Mutations in a nanobody designed against a Larkinella PqqD family protein

The site on this PqqD family protein from Larkinella poses a mixed chemical problem. Its strands present aromatic rings beside hydroxyls, an acidic side chain and open backbone groups, while a helical face adds more hydrophobic surface. A binder must cover the oily parts without stranding the polar ones. All structures and binding effects here were predicted by a model, and experiments might show otherwise.

Target sequence: MFFMKLKKSVAISENGFVFNASRGDSFSTNPTGTRILDWLREGKTDTEMKTLLLEKYEIDEATCEKDLYDFIKMLNQQNLIEA

Starting nanobody (VHH): QVQLQESGGGLVQAGGSLRLSCAASERTFSIIAMGWFRQGPGKEREFAAAIDLSGGSTYYADSVKGRFTISRDNDKNTVYLQMNSLKPDDTAVYYCAAWVPRSRSGGGLQRLEKYWGQGTQVTVSS

Structure prediction before any mutation:
């Protein structure tokens, strides 16, 4: 279980546009990615997000964990996560 | 691939207004967002404003909030920057930018490719 926080300069649209105003960088994501970003903004933990994803999608737990970890890793690499 | 043409720059007195336009002359795929950056004398290019073309959400740098308004034409690959209450510190070359999807890759987050216009000079005299 870990806690991660999006930078305050990051804005998320309902259509999957993600913008970091402090750097002027933008990204596109899918509906699942938008949901994860919203959950991060709401303060949900990785465990909570995994539980919600498993309830919504027919995927096994190992696949869910890998996909969630990979998405968070990309967020960090793109400077969207607070240290 | 994407060609952007800015217009509307010029010389204006402090407190005045200008309206910049940026038209995309050709659309290779789907432009996701358009916006404006600016580069003042001896400074690095900095973000000013952006608009998400699919949802219409707007984003502003703190230095221009309340004075600048970005908008789009309903039918077009054209965006406008209305600049009010201009200050000498707003003097810069203003560059239009467009964000365009890259090749499909990675697990659900894709950095958008950014295309630039040639720039238009805005000079605000005191």
């Amino acid at each position: 279980m870990f806690f991660m926080k999006l930078k305050k300069s990051v804005a998320i649209s309902e259509n999957g546009f993600v913008f970091n105003a402090s750097r002027g960088d933008s990204f596109s994501t899918n509906p699942t990615g938008t949901r994860i970003l919203d959950w991060l903004r709401e303060g949900k933990t990785d465990t909570e997000m995994k539980t919600l994803l498993l309830e919504k999608y027919e995927i096994d737990e190992a696949t869910c964990e890998k996909d969630l970890y990979d998405f968070i890793k990309m967020l960090n690499q793109q400077n969207l996560i607070e240290a | 691939q994407v060609q952007l043409q800015e217009s509307g720059g010029g010389l204006v007195q402090a407190g005045g207004s200008l309206r910049l336009s940026c038209a995309a002359s050709e659309r290779t795929f789907s432009i996701i967002a358009m916006g404006w950056f600016r580069q003042g004398p001896g400074k690095e290019r900095e973000f000013a404003a952006a608009i998400d073309l699919s949802g219409g959400s707007t984003y502003y740098a703190d230095s221009v909030k309340g004075r600048f308004t970005i908008s789009r034409d309903n039918d077009k690959n054209t965006v406008y920057l209305q600049m009010n209450s201009l200050k000498p510190d707003d003097t810069a070359v203003y560059y239009c930018a467009a964000w365009v999807p890259r090749s499909r890759s990675g697990g659900g987050l894709q950095r958008l490719e950014k295309y630039w216009g040639q720039g238009t000079q805005v000079t605000v005299s005191s």

Numbering is sequential along each chain, not by an antibody scheme. All mutations were in the nanobody, and each mutant was made from and compared with the working design, the best so far.

Mutant 1. G108T and L109F altered CDR3, where Gly108 made a backbone hydrogen bond to target Thr29 and Leu109 lay against target Phe27, Leu75 and Gln78. Predicted affinity was lower. The complex could not be modelled reliably; added bulk may have crowded the junction of strand and helix.

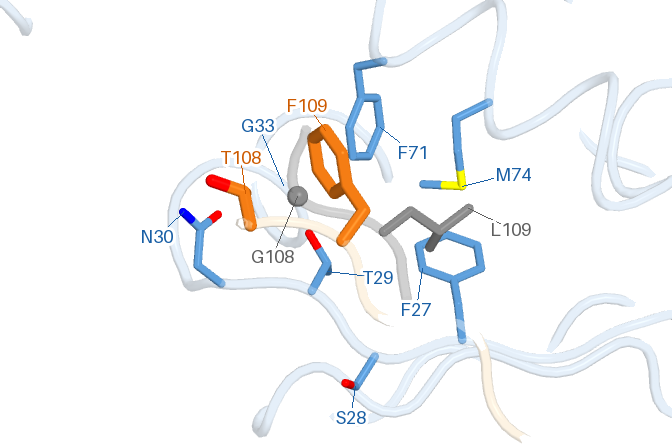
L109F and G108T near target Phe27, Thr29 and Phe71, with old side chains gray, new ones orange and target residues blue. In every panel, a dashed line is a polar contact in that particular model; the text counts only contacts that most of the models share.

Mutant 2. Y59E, R111K and L112M spanned CDR2 and CDR3. Tyr59 covered target Ala11, Phe17 and Phe19; Arg111 engaged target Asp25 (salt bridge), Gln78 (hydrogen bond) and Phe27; Leu112 touched target Phe17, Ser26 and Phe27. The set was predicted to weaken binding. Its placement was uncertain, but a carboxylate would plausibly suit the aromatic patch poorly.

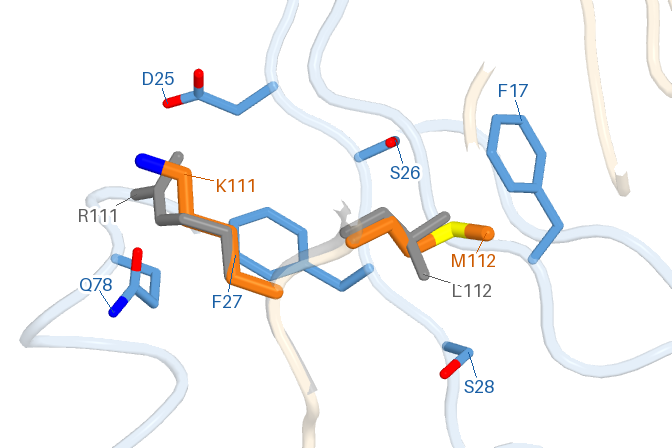
L112M and R111K beside target Phe17, Asp25 and Phe27.

Mutant 3. R111M, L112M and K114Y replaced the CDR3 residues along target Gly24 to Phe27, including Lys114, which hydrogen-bonded to the Gly24 backbone. Predicted affinity was far lower, with no dependable binding mode. Removing both positive charges near target Asp25 may have contributed.

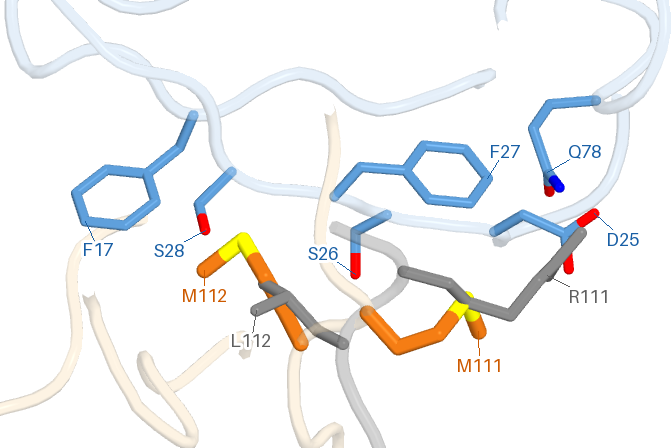
L112M and R111M with target Asp25, Ser26 and Phe27.

Mutant 4. D52A joined L109F and R111V. In CDR2, Asp52 had hydrogen-bonded to target Ser13 and touched Phe17, while Leu109 and Arg111 shared target Phe27. These mutations were predicted to weaken binding. Phe109 reached target Phe71 and Met74, and Lys114 paired with target Asp25, but Ala52 and Val111 kept only nonpolar contact. The gains apparently did not repay the lost polar bonds.

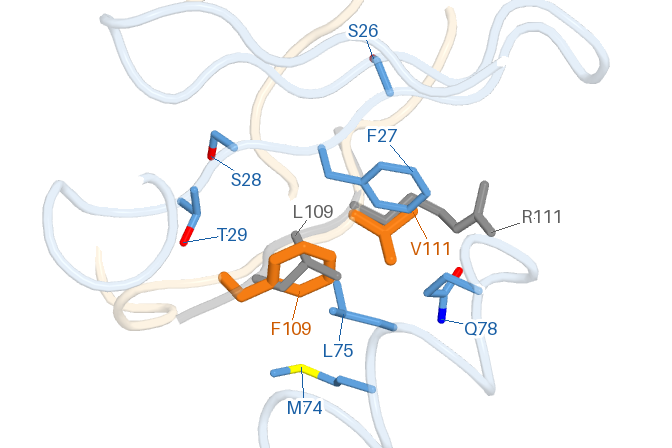
L109F and R111V among target Phe27, Met74, Leu75 and Gln78.

Mutant 5. A33I enlarged a CDR1 residue resting on target Phe17, and L109N replaced the leucine against target Phe27 and Leu75. Predicted affinity fell sharply, and no trustworthy complex emerged. Isoleucine may have been too large, or the amide too polar for its surroundings.

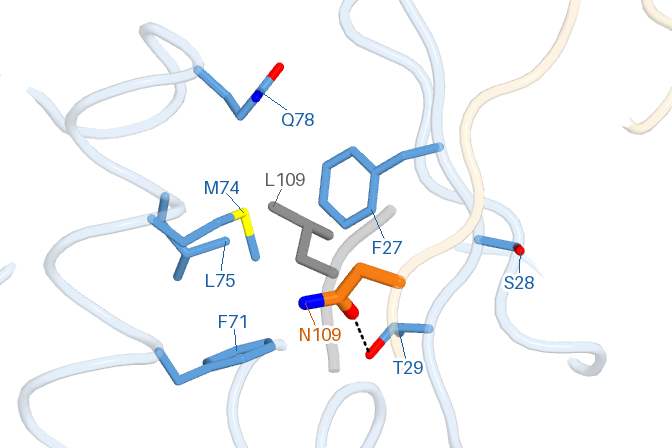
L109N facing target Phe27, Phe71 and Leu75.

Mutant 6. L109F at the target helix was paired with Q110M, at a residue whose backbone bonded to that of target Ser28. The pair was predicted to weaken binding greatly. The nanobody's position was unresolved. Methionine retains the same backbone groups, so any harm from it was probably indirect.

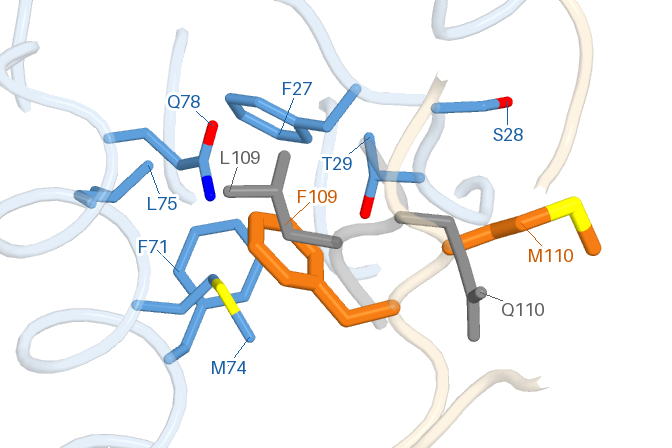
L109F and Q110M near target Phe27, Ser28 and Leu75.

Mutant 7. Y59L, L109M and L112I exchanged residues covering target Phe17, Phe19 and Phe27 for other hydrophobic ones. Predicted affinity was much lower. No reliable structure showed why, although the result suggested that shape mattered beyond oiliness alone.

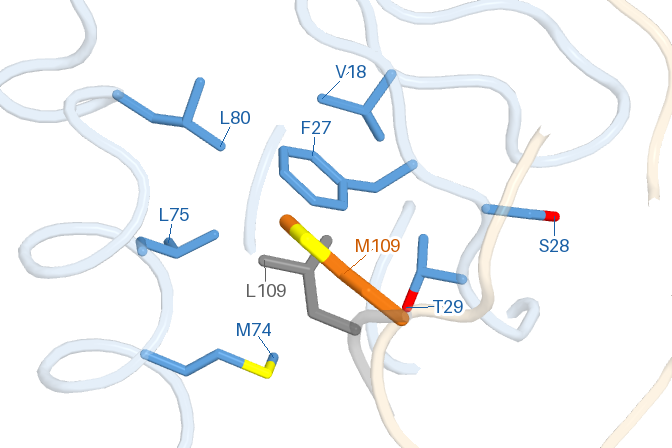
L109M with target Phe27, Met74, Leu75 and Leu80.

Mutant 8. S54N changed a CDR2 residue that grazed target Asn15, and L109I changed the leucine beside target Phe27 and Leu75. Together they were predicted to weaken binding severely, leaving the docking uncertain. Isoleucine branches nearer the backbone and may have fitted poorly, though Asn54 could also have been responsible.

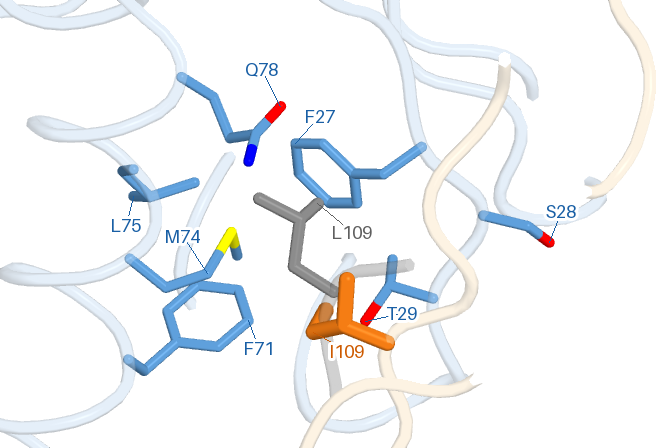
L109I beside target Phe27, Leu75 and Gln78.

Mutant 9. D52I, R111I and L112F replaced the partners of target Ser13, Asp25 and Phe27, respectively. A large drop in predicted affinity followed. The model settled on no clear arrangement; lost polar bonds and extra bulk were both plausible causes.

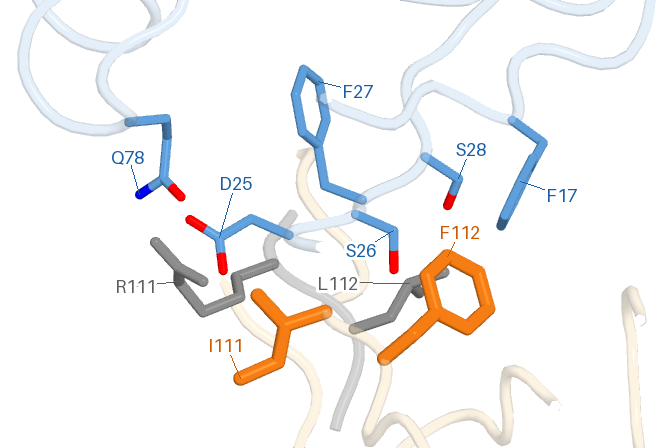
L112F and R111I near target Phe17, Asp25 and Phe27.

Mutant 10. G55L, L109I and K114S altered a CDR2 glycine just reaching target Asn15, the leucine at target Leu75 and the lysine bonded to target Gly24. Predicted affinity was far lower. Without a credible complex, the loss could not be traced to any one site.

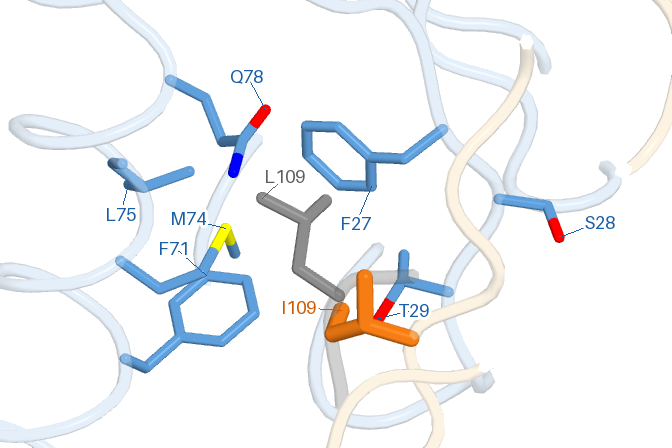
L109I among target Phe27, Phe71 and Met74.

Mutant 11. A50D changed a CDR2 alanine at the edge of target Phe19, and R111H replaced the salt-bridge partner of target Asp25. This combination was predicted to weaken binding substantially. The geometry remained doubtful, but a charge beside phenylalanine and a short, mostly neutral histidine both seemed poor matches.

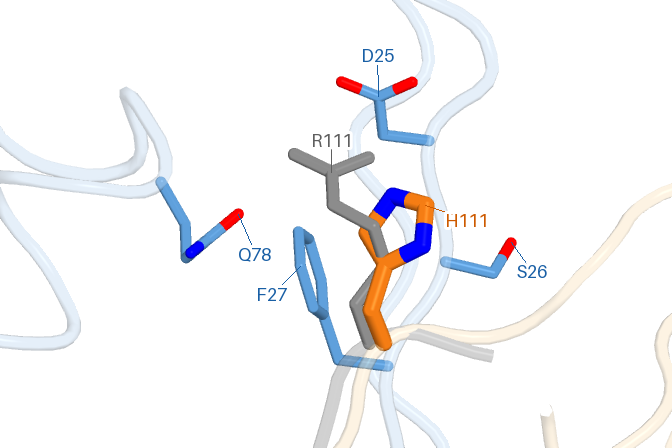
R111H with target Asp25, Phe27 and Gln78.

Mutant 12. P101L and G108S lay in CDR3, where Pro101 had no persistent target contact and Gly108 bonded to target Thr29. Predicted affinity was higher, and this became the working design. Ser108 kept the backbone bond and touched target Phe71, while nanobody Trp99 gained a hydrogen bond to the target Gly24 backbone. Leu101 made no lasting contact, but removing proline may have let the loop settle differently.

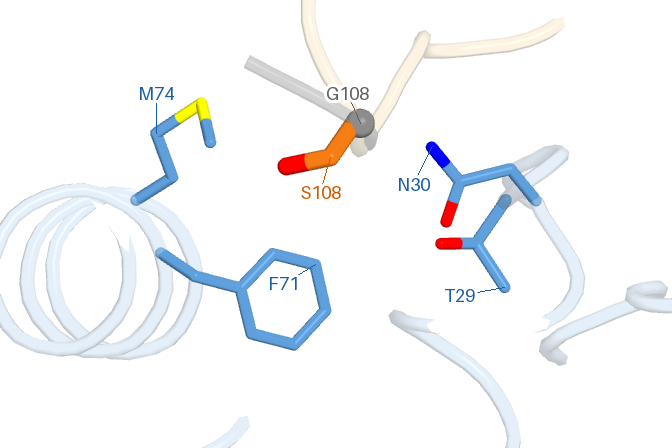
G108S beside target Thr29, Asn30 and Phe71.

Mutant 13. Q110I and R111I replaced neighbours that bonded to target Ser28 and Asp25, respectively. They were predicted to weaken binding greatly, and no convincing pose was found. Adjacent β-branched residues may have distorted the loop, besides removing the salt bridge.

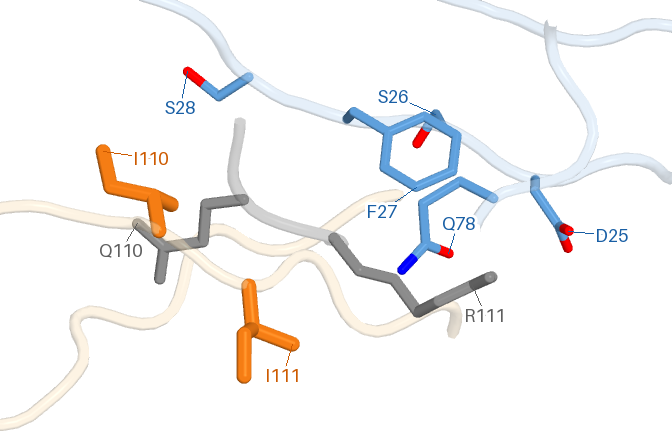
Q110I and R111I, overlaid on the earlier design's pose, near target Asp25, Phe27 and Ser28.

Mutant 14. F29L, G55S and W99H touched all three CDRs. Nanobody Phe29 had no stable target contact, Gly55 brushed target Asn15, and Trp99 met target Phe19 and hydrogen-bonded to Gly24 and Ser26. The set was predicted to strengthen binding and was carried forward. His99 kept only target Ser26, while nanobody Ala50 closed on target Phe19 and framework Phe47 on target Gly24; Leu29 and Ser55 added no contacts. The smaller ring perhaps allowed closer seating, although the hydrogen bonds from Asp52 and Lys114 lapsed and Arg111 approached the like-charged target Arg23.

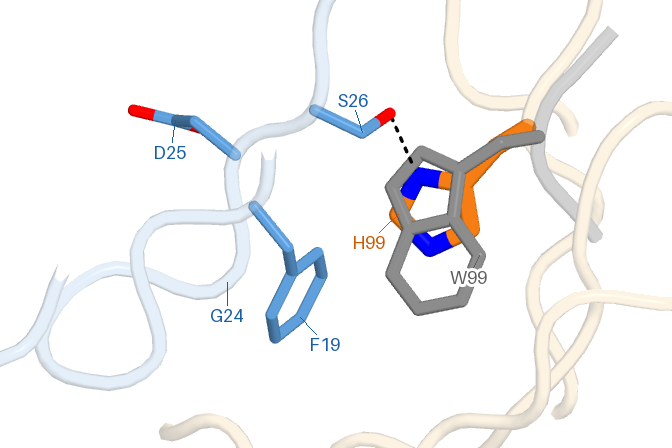
W99H with target Phe19, Gly24 and Ser26.

Mutant 15. S54T and K114L changed the serine skirting target Asn15 and the lysine now salt-bridged to target Asp25. Predicted affinity was much lower. Thr54 gained a hydrogen bond to Asn15, but Leu114 merely lay against target Gly24, and Arg111 made less contact with Asp25. Losing the lysine's charge pair was the likelier cause.

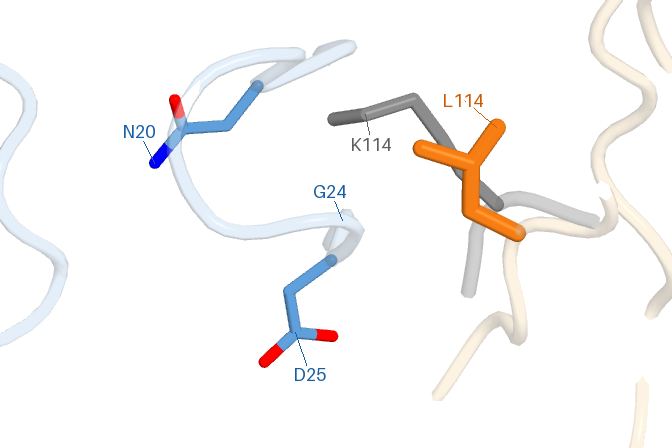
K114L near target Asn20, Gly24 and Asp25, with the old binder overlaid on the new pose.

Mutant 16. I32K in CDR1 and D52N in CDR2 both replaced residues against target Phe17. Predicted affinity rose, making this the working design. Asn52 stayed on the ring, whereas Lys32 and Leu112 drew away. Leu101 and Leu112 reached target Ser28, and Lys114 regained its bond to target Gly24. With the bond to target Ser13 already gone, a neutral amide may have been easier to bury than aspartate.

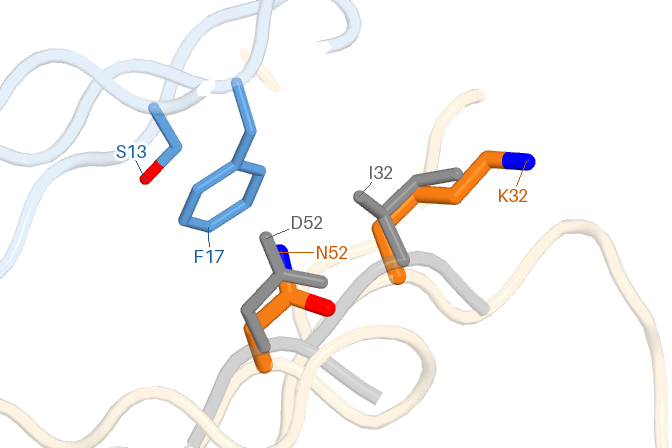
D52N and I32K beside target Ser13 and Phe17.

Mutant 17. Y59R and L112F replaced the tyrosine over target Ala11, Phe17 and Phe19 and the leucine along target Ser26 to Ser28. They were predicted to weaken binding sharply. No secure placement resulted; charge on the hydrophobic patch or crowding at the strand could have been responsible.

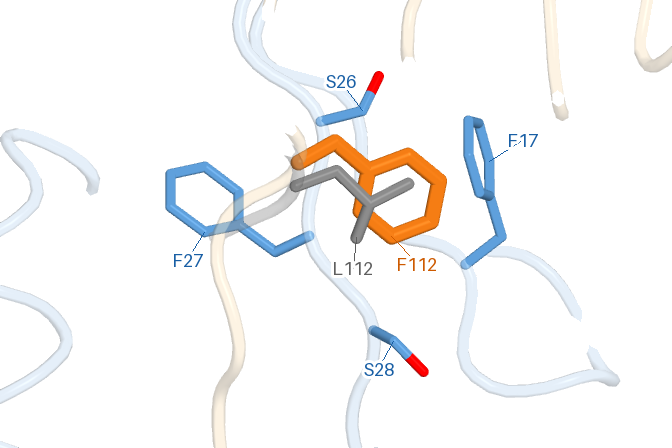
L112F with target Phe17, Ser26, Phe27 and Ser28.

Mutant 18. R104K changed a CDR3 arginine hydrogen-bonded to target Ser28, and S108G reverted the serine touching target Phe71. Predicted affinity was essentially unchanged, so the working design stayed. Both contacts disappeared, but Gly108 still bonded to target Thr29 and Leu109 regained target Gln78. Neither replaced side chain appeared essential.

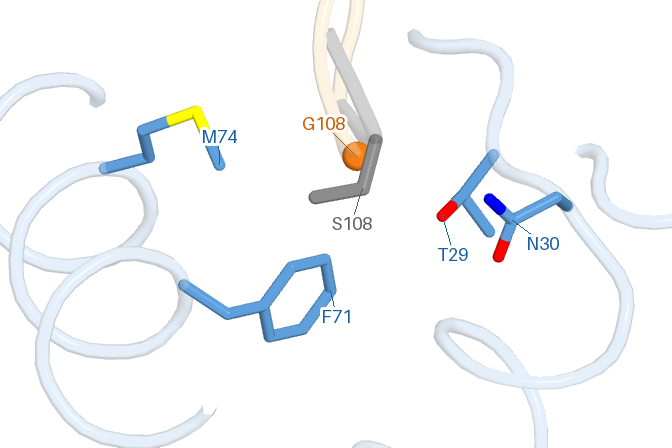
S108G near target Thr29, Phe71 and Met74.

Mutant 19. L101P, R104Y and L112M changed CDR3 residues that all contacted target Ser28. Predicted affinity was lower. Pro101 and Tyr104 held no lasting contact, whereas Met112 kept the leucine's partners and added target Phe17. Given mutants 12 and 18, restoring proline was a plausible cause, though it was never tested alone.

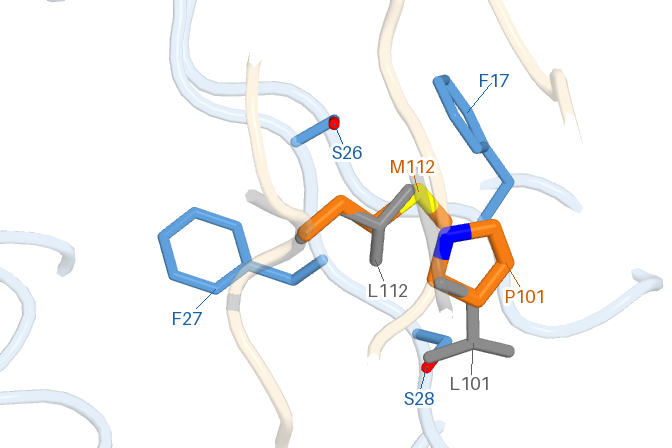
L112M and L101P with target Phe17, Phe27 and Ser28.

Mutant 16 was the best design overall, carrying F29L, I32K, D52N, G55S, W99H, P101L and G108S. Its interface was modelled with confidence, and its predicted affinity was far higher than that of the start.

Final nanobody: QVQLQESGGGLVQAGGSLRLSCAASERTLSIKAMGWFRQGPGKEREFAAAINLSSGSTYYADSVKGRFTISRDNDKNTVYLQMNSLKPDDTAVYYCAAHVLRSRSGGSLQRLEKYWGQGTQVTVSS

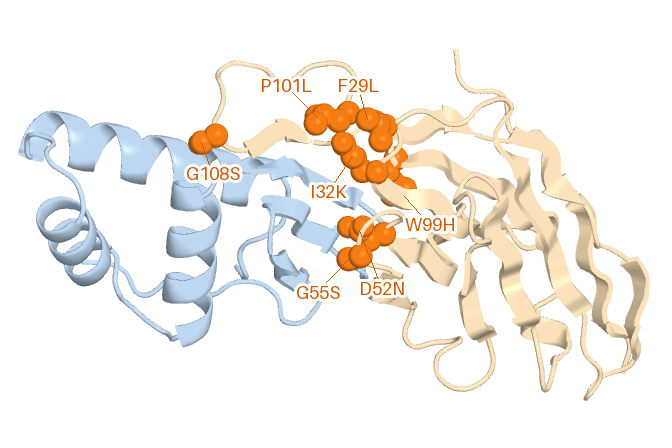
The final complex, with the target pale blue, the binder pale orange and side chains that differ from the start as orange spheres.

Because mutations always came in groups, individual preferences remained inferences. The predictions favored a CDR3 whose backbone bonded to target Ser26, Ser28 and Thr29 through positions 112, 110 and 108. Leucines at 109 and 112 flanked target Phe27, and Arg111 and Lys114 supplied positive charge to target Asp25. The target's Phe17 and Phe19 patch was best covered by Tyr59 and Phe47, with small alanines at 33 and 50 and neutral asparagine at 52. Also favored were histidine at 99 to bond with target Ser26, leucine over proline at 101, and serine or glycine at 108. The predictions argued against charge at 50 or 59, loss of either partner of target Asp25, and even conservative swaps from 109 to 112, since every mutant that altered this stretch had lower predicted affinity.